# Mutations in a minibinder against an HPr family phosphocarrier

The target was an HPr family phosphocarrier from Bacillota.

Target sequence: MIVRELEVLNELGFHSRVACRITRSAGEFQSSVHVKKNGQSFDLKNVTGVMMANAKHGDVVTVEIEGPDEEAAAAAMEKLFAEKFGER

Starting minibinder sequence: MDDEEEDEEVLMELFKNMAKQGIYSEKSIKFVVKKLKEQFGKDLIYKAAEKLAKNFSPELGKLIIEALKKIQ

Predicted structure:
């Protein structure tokens, strides 16, 4: 299991368009991908889960990745967050 | 393509993900629809939900439409 602390850098946070981008990326991997926020766990392969996590600009979330391709999935999540999900 | 077409495609992708995952409830649908209304407007959500009901998931499409009717 890989654990990463990732900051939400885009201005609008986890809104619907970002939720689609996150789930598309996470869905490419066999590993489970979850974000932990406020004692709750949200599946990043489920668009409803991403939106319910409701992370905001400046939030630091704990992303947990576990599975056969966990290293690739973690690298993809790190890149996606760092790139602001393709937003400003 | 114009912003309305792109927005409709985002809504369809979101709804298809919900349908494929099969993990939704009245509570989660209500939450999602409420959040989408903040970004997309009711008419576009309705249009996408009708397309979803017709072409992909009649069950989820109907639930989204019902939730949308209950939200102003």
């Amino acid at each position: 299991m890989i654990v990463r602390e990732l900051e939400v850098l885009n201005e609008l946070g986890f809104h619907s368009r970002v939720a689609c981008r996150i789930t598309r990326s996470a869905g490419e991997f066999q590993s489970s991908v979850h974000v932990k926020k406020n004692g709750q766990s949200f599946d990043l392969k489920n668009v409803t889960g991403v939106m319910m996590a409701n992370a905001k600009h400046g939030d630091v979330v704990t992303v947990e990745i576990e599975g056969p391709d966990e290293e690739a999935a973690a690298a993809a999540m790190e890149k996606l967050f760092a790139e602001k999900f393709g937003e400003r | 393509m114009d912003d309305e077409e792109e927005d409709e495609e985002v809504l369809m992708e979101l709804f298809k993900n919900m349908a494929k995952q099969g993990i939704y409830s009245e509570k989660s649908i209500k939450f999602v629809v409420k959040k989408l209304k903040e970004q997309f407007g009711k008419d576009l959500i309705y249009k996408a939900a009708e397309k979803l009901a017709k072409n992909f998931s009649p069950e989820l499409g109907k639930l989204i439409i019902e939730a949308l009717k209950k939200i102003q």

All structures and outcomes described here came from model predictions, and none was measured in an experiment.

Variant 1. Think of D7E as a neutral mutation for predicted binding. D7, in the binder's first helix, had formed a salt bridge with target R17, whereas the longer glutamate kept the charge but found no lasting partner on the target. That salt bridge therefore seemed to contribute little. The starting design remained the incumbent, meaning the best design so far and the base for the next variant.

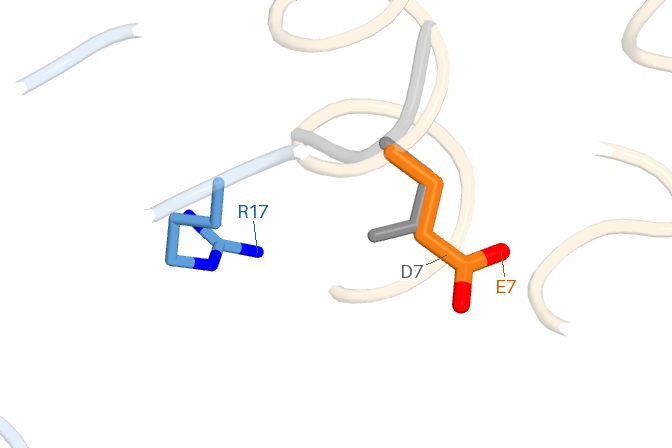
D7E beside target R17, with the old side chain in gray, the new one in orange and the target in blue. Only one of the repeated predictions is pictured each time, with dashes for its possible hydrogen bonds; the text goes by what most predictions agree on, which may be fewer bonds.

Variant 2. Checked in silico, E13Q, L14V and F40H together looked like a wash. In the first helix, Q13 replaced the salt bridge to target R24 with a hydrogen bond. L14 had lain against target S16, C20 and V47, but the smaller valine reached only V47. In the second helix, H40 made a hydrogen bond to target S16, which F40 had only grazed. New packing of binder V10 on target S16 and binder L36 on target M51 may have helped offset the losses. None of the mutations was kept.

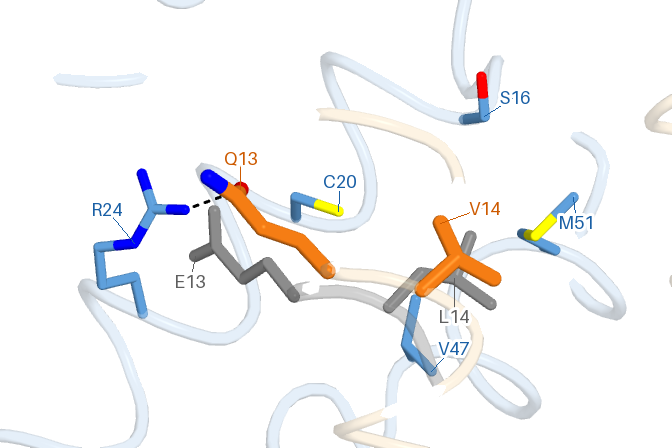
L14V and E13Q with target S16, C20, R24, V47 and M51.

Variant 3. What N17L and K35R did to predicted binding was strengthen it. In the first helix, L17 gave up the asparagine's hydrogen bond to the backbone of target V47 but packed against both C20 and V47, a nonpolar surface suited to leucine. In the second helix, R35 kept the lysine's contact with target M51, added packing on target N54, and hydrogen-bonded to N54 and the M51 backbone, as arginine's broad donor group allows. Elsewhere, binder V10 met target S16, binder L14 met target M51 and binder Q21 bonded to the target V47 backbone, while binder D7 lost its salt bridge. Neither mutation was tested alone, and both passed into the new incumbent.

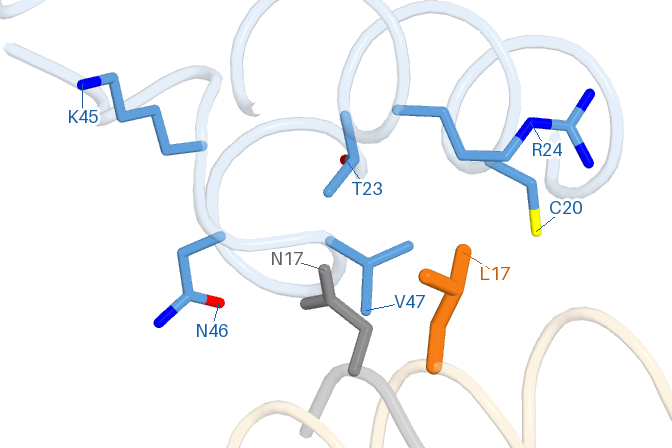
N17L with target C20, T23, R24, K45, N46 and V47.

Variant 4. V10W amounted to a downgrade in predicted binding. V10 had rested against target S16 and R17 from the first helix, and the tryptophan could not be placed with confidence. Its large ring may have been too bulky for the space, although the uncertain structure could not confirm a clash. The incumbent kept V10.

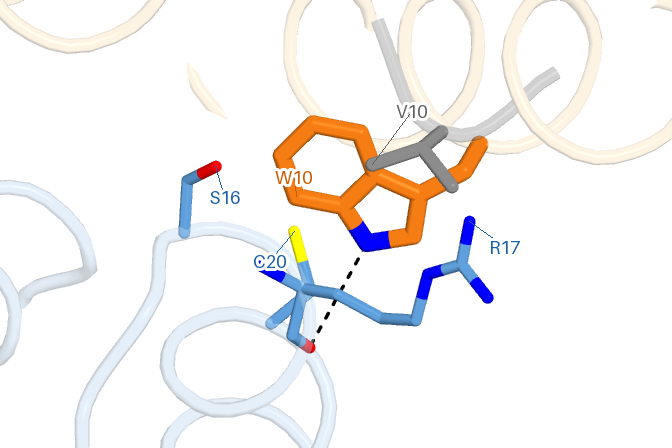
V10W with target S16, R17 and C20.

Variant 5. When modelled, M18D looked like a large downgrade. M18, in the first helix, had made only glancing contact with target V47, and no reliable placement emerged for the aspartate. So light a contact hardly explained the loss. One possibility was that a short, charged side chain was costly to bury near that nonpolar surface, or that it disturbed the binder's own fold. The mutation was dropped.

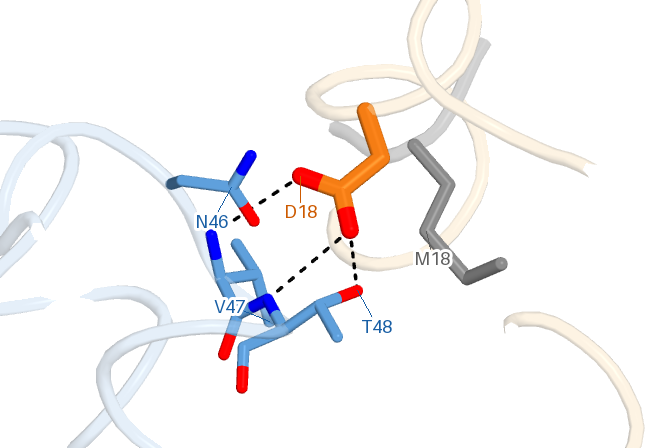
M18D with target N46, V47 and T48.

Variant 6. What Q39E did to computed binding was strengthen it greatly. Q39, in the second helix, had hydrogen-bonded to target H15 and S16. The glutamate packed against both and formed hydrogen bonds with the backbone and side chain of S16. A carboxylate can accept bonds from a backbone NH and a serine hydroxyl together, which probably made it the better match for this site. The variant became the incumbent.

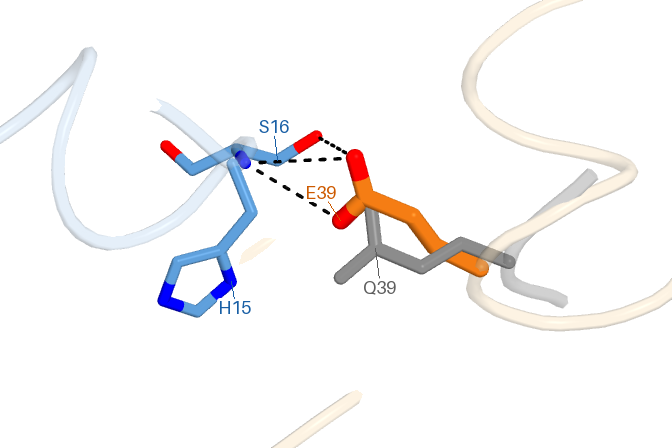
Q39E with target H15 and S16.

Variant 7. Think of Q21N as an upgrade to predicted binding. Q21, in the first helix, had hydrogen-bonded to the backbone of target K45 and V47, while the shorter asparagine lay against target N46 instead. Binder L14, M18 and V32 gained packing on target S16, V47 and T48, respectively, and binder I23 and F31 lost theirs on target T48 and M51. The benefit may have come from this resettling of the helices, since the local exchange alone did not explain it. N21 was carried forward.

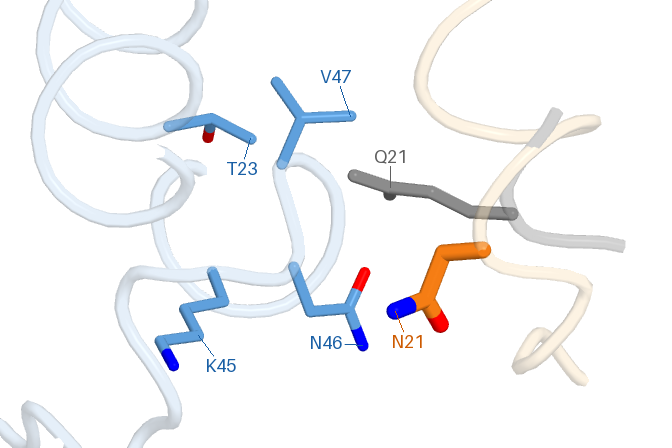
Q21N with target T23, K45, N46 and V47.

Variant 8. Checked computationally, L14F looked like a wash. The phenylalanine covered the same target residues as the leucine, namely S16, C20, V47 and M51. Meanwhile binder V10 lost its packing on target S16, and binder R35 its packing on target N54. The site appeared to have room for an aromatic ring without rewarding it in this setting, and the incumbent kept L14.

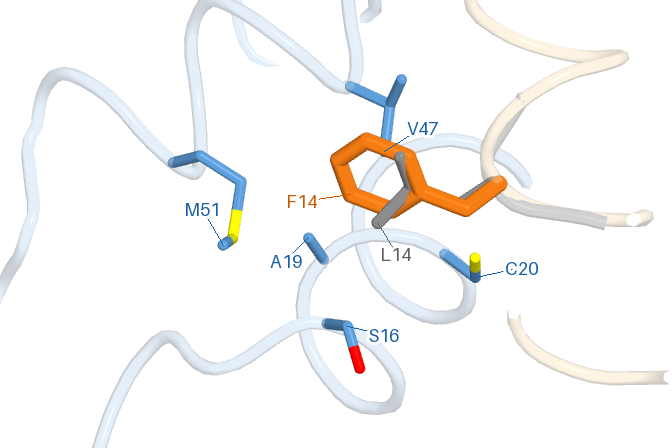
L14F with target S16, A19, C20, V47 and M51.

Variant 9. What R35L and E39S did to predicted binding was weaken it sharply. R35 had hydrogen-bonded to target N54 and the backbone of target F14 and M51, and E39 had held target S16. Neither replacement in the second helix could be positioned reliably. A leucine side chain cannot form hydrogen bonds, and serine lacks glutamate's reach and charge, so the variant probably removed important polar anchors. The share due to each mutation was unresolved, and both were discarded.

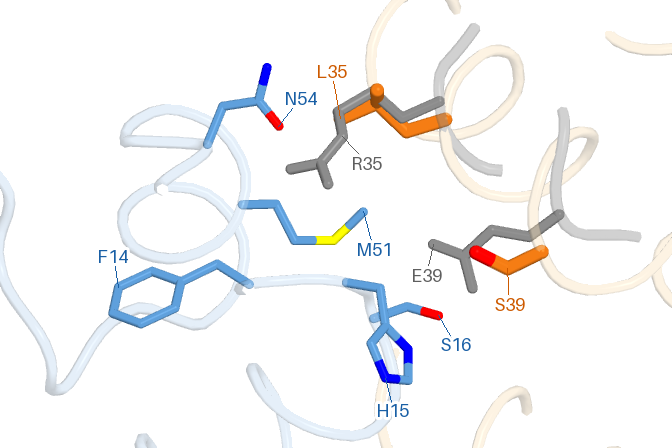
R35L and E39S with target F14, H15, S16, M51 and N54.

Variant 10. R35E on its own was a large downgrade to modelled binding. The glutamate only brushed target M51 and N54, and the arginine's hydrogen bonds were gone. R35 had sat near the like charge of target K56, but neither reversing that charge nor a new bond from binder E39 to target H15 made up the difference. The likely reason was that the target's backbone carbonyls needed a donor, which a carboxylate could not supply. R35 stayed.

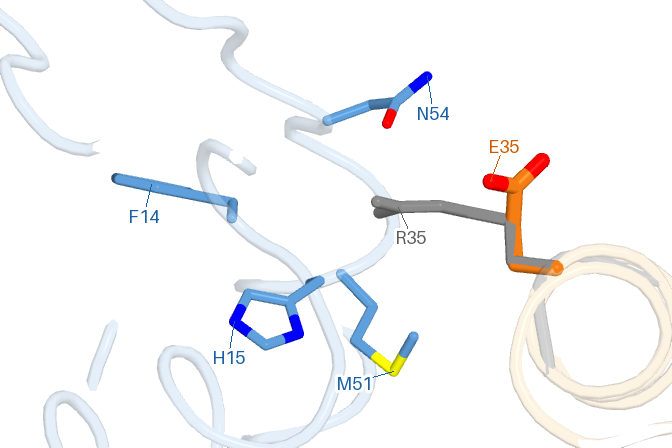
R35E with target F14, H15, M51 and N54.

Variant 11. In silico, E6Q looked like a wash. E6, early in the first helix, had formed a salt bridge with target R17, and the neutral glutamine scarcely reached that residue. As with binder D7, pairing a charge with this arginine seemed dispensable, perhaps because water competes well for exposed charges. The incumbent was unchanged.

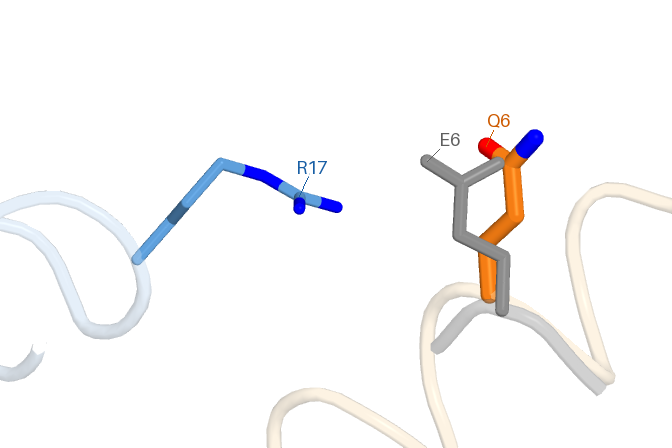
E6Q with target R17.

Variant 12. What L36M did to predicted binding was weaken it greatly. L36, in the second helix, had only skimmed target S16 and M51, and the methionine skimmed S16 alone. Elsewhere, binder L14 came away from target V47 and M51 and binder R35 stopped packing on target N54, although binder N21 gained a hydrogen bond to the target K45 backbone. The branched leucine may have braced the neighbours that met the target directly. It was retained.

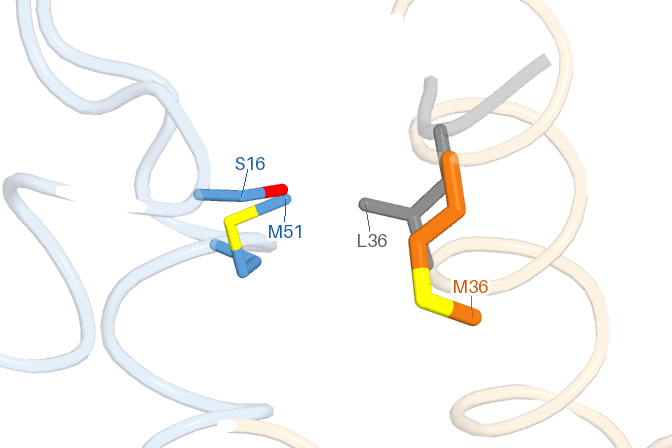
L36M with target S16 and M51.

Variant 13. Think of V10I, L14F and F31Y together as an upgrade to computed binding. I10 packed on target R17 but lost the valine's contact with S16, and binder F14 covered the same patch as the leucine had. In the second helix, F31 had packed only on target M52. The tyrosine packed on target M51 as well, and its hydroxyl allowed hydrogen bonds to target N54 and the M51 backbone. Binder V32 lost its packing on target M51, while binder R35 no longer packed on target N54 or sat close to target K56. Because L14F alone had been neutral, Y31 offered a plausible explanation, but no variant isolated it. All three mutations entered the incumbent.

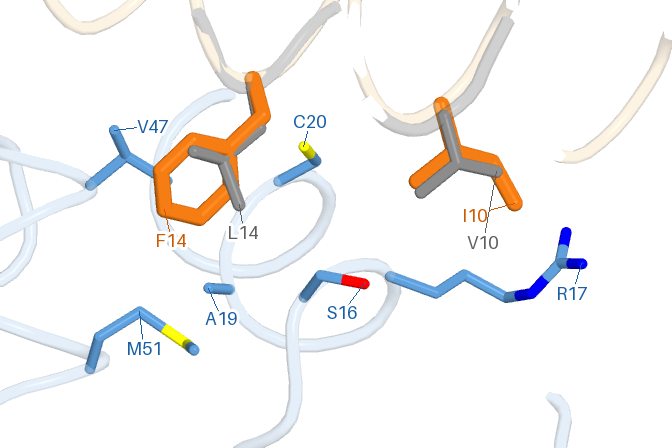
L14F and V10I with target S16, R17, A19, C20, V47 and M51.

Variant 14. Checked in silico, I10T, E13D and S25N looked like a downgrade. T10 still packed on target R17 and added a hydrogen bond to it. D13 kept the salt bridge to target R24 but lost the glutamate's packing on target C20 and R24. Binder position 25, in a loop, had no stable contact with the target before or after. Binder N21 and I23 both let go of target N46, though N21 gained a bond to the target K45 backbone and binder R35 regained packing on target N54. The shorter acid and the loosening around target N46 may each have contributed. The incumbent stood.

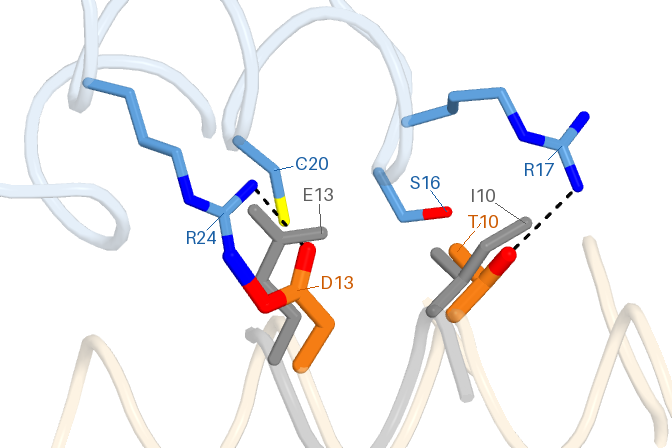
I10T and E13D with target S16, R17, C20 and R24.

Variant 15. What E13D and F40H did to modelled binding was weaken it. This time D13 kept both the salt bridge to target R24 and contact with target C20, but it again failed to pack on R24. H40 exchanged the phenylalanine's packing on target S16 for a hydrogen bond. Once more, binder N21 bonded to the target K45 backbone and the backbone of binder I23 lost its bond to target N46. Both variants containing D13 fared worse, which suggested that glutamate's extra length mattered, although E13D was never tested alone. Neither mutation was kept.

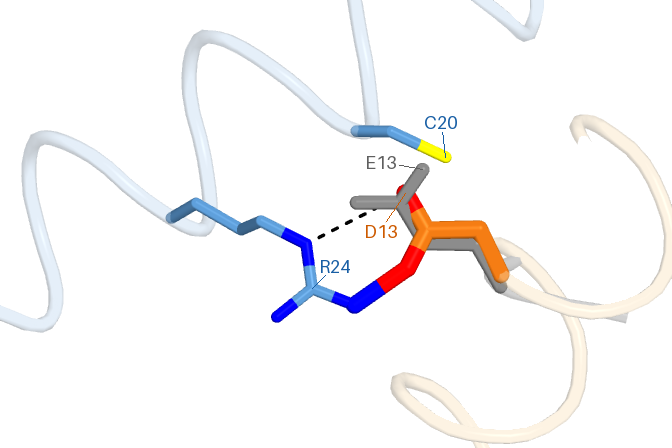
E13D with target C20 and R24.

Variant 16. F14L with E39L was a large downgrade to predicted binding. L14 still packed on target C20, V47 and M51 but no longer on S16. L39 made only faint contact with target S16, losing the glutamate's hydrogen bonds there and its packing on target H15. Binder N21 and I23 also lost their contacts with target N46, and binder Y31 its bond to the target M51 backbone. Leucine and phenylalanine had performed alike at binder position 14 earlier, so removal of the carboxylate was the likelier cause. The variant was set aside.

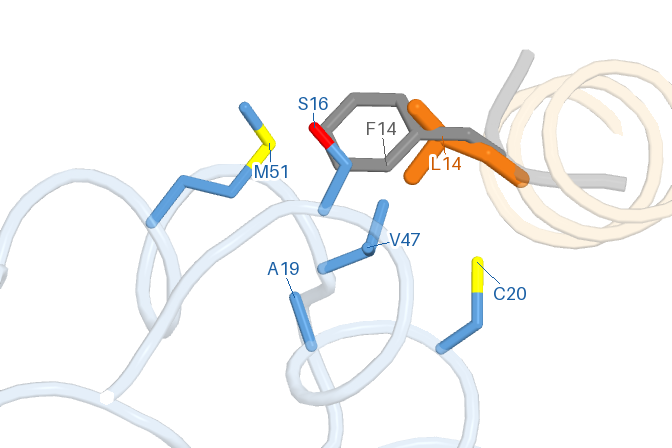
F14L with target S16, A19, C20, V47 and M51.

The best design overall was variant 13, which carried V10I, L14F, N17L, Q21N, F31Y, K35R and Q39E. It was predicted to bind far better than the starting design, and its interface was modelled with confidence.

Final sequence: MDDEEEDEEILMEFFKLMAKNGIYSEKSIKYVVKRLKEEFGKDLIYKAAEKLAKNFSPELGKLIIEALKKIQ

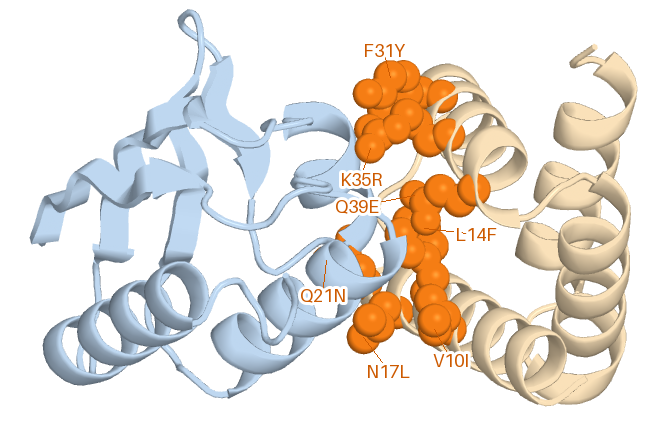
The whole final complex, with the target in pale blue, the binder in pale orange and the side chains that differ from the start as orange spheres.

The predictions favored a binder that combined polar anchors with nonpolar cover of target C20, V47 and M51. The clearest anchors lay in the second helix: a glutamate at binder position 39 to accept hydrogen bonds from target S16, and an arginine at position 35 to donate them to target N54 and the backbone of target F14 and M51. A tyrosine at binder position 31 joined that network, though its separate value was untested.

In the first helix, the favored side chains were leucine or phenylalanine at position 14, leucine at 17 and methionine at 18, all near target V47. Around them, the predictions favored valine or isoleucine at binder position 10, asparagine at 21 against target N46 and, less certainly, glutamate at 13 along target R24. Salt bridges from binder positions 6 and 7 to target R17 appeared optional. The changes to avoid in the binder were tryptophan at 10, aspartate at 18, loss of the donor at 35 or the carboxylate at 39, and methionine in place of L36, a residue that seemed to matter despite hardly meeting the target.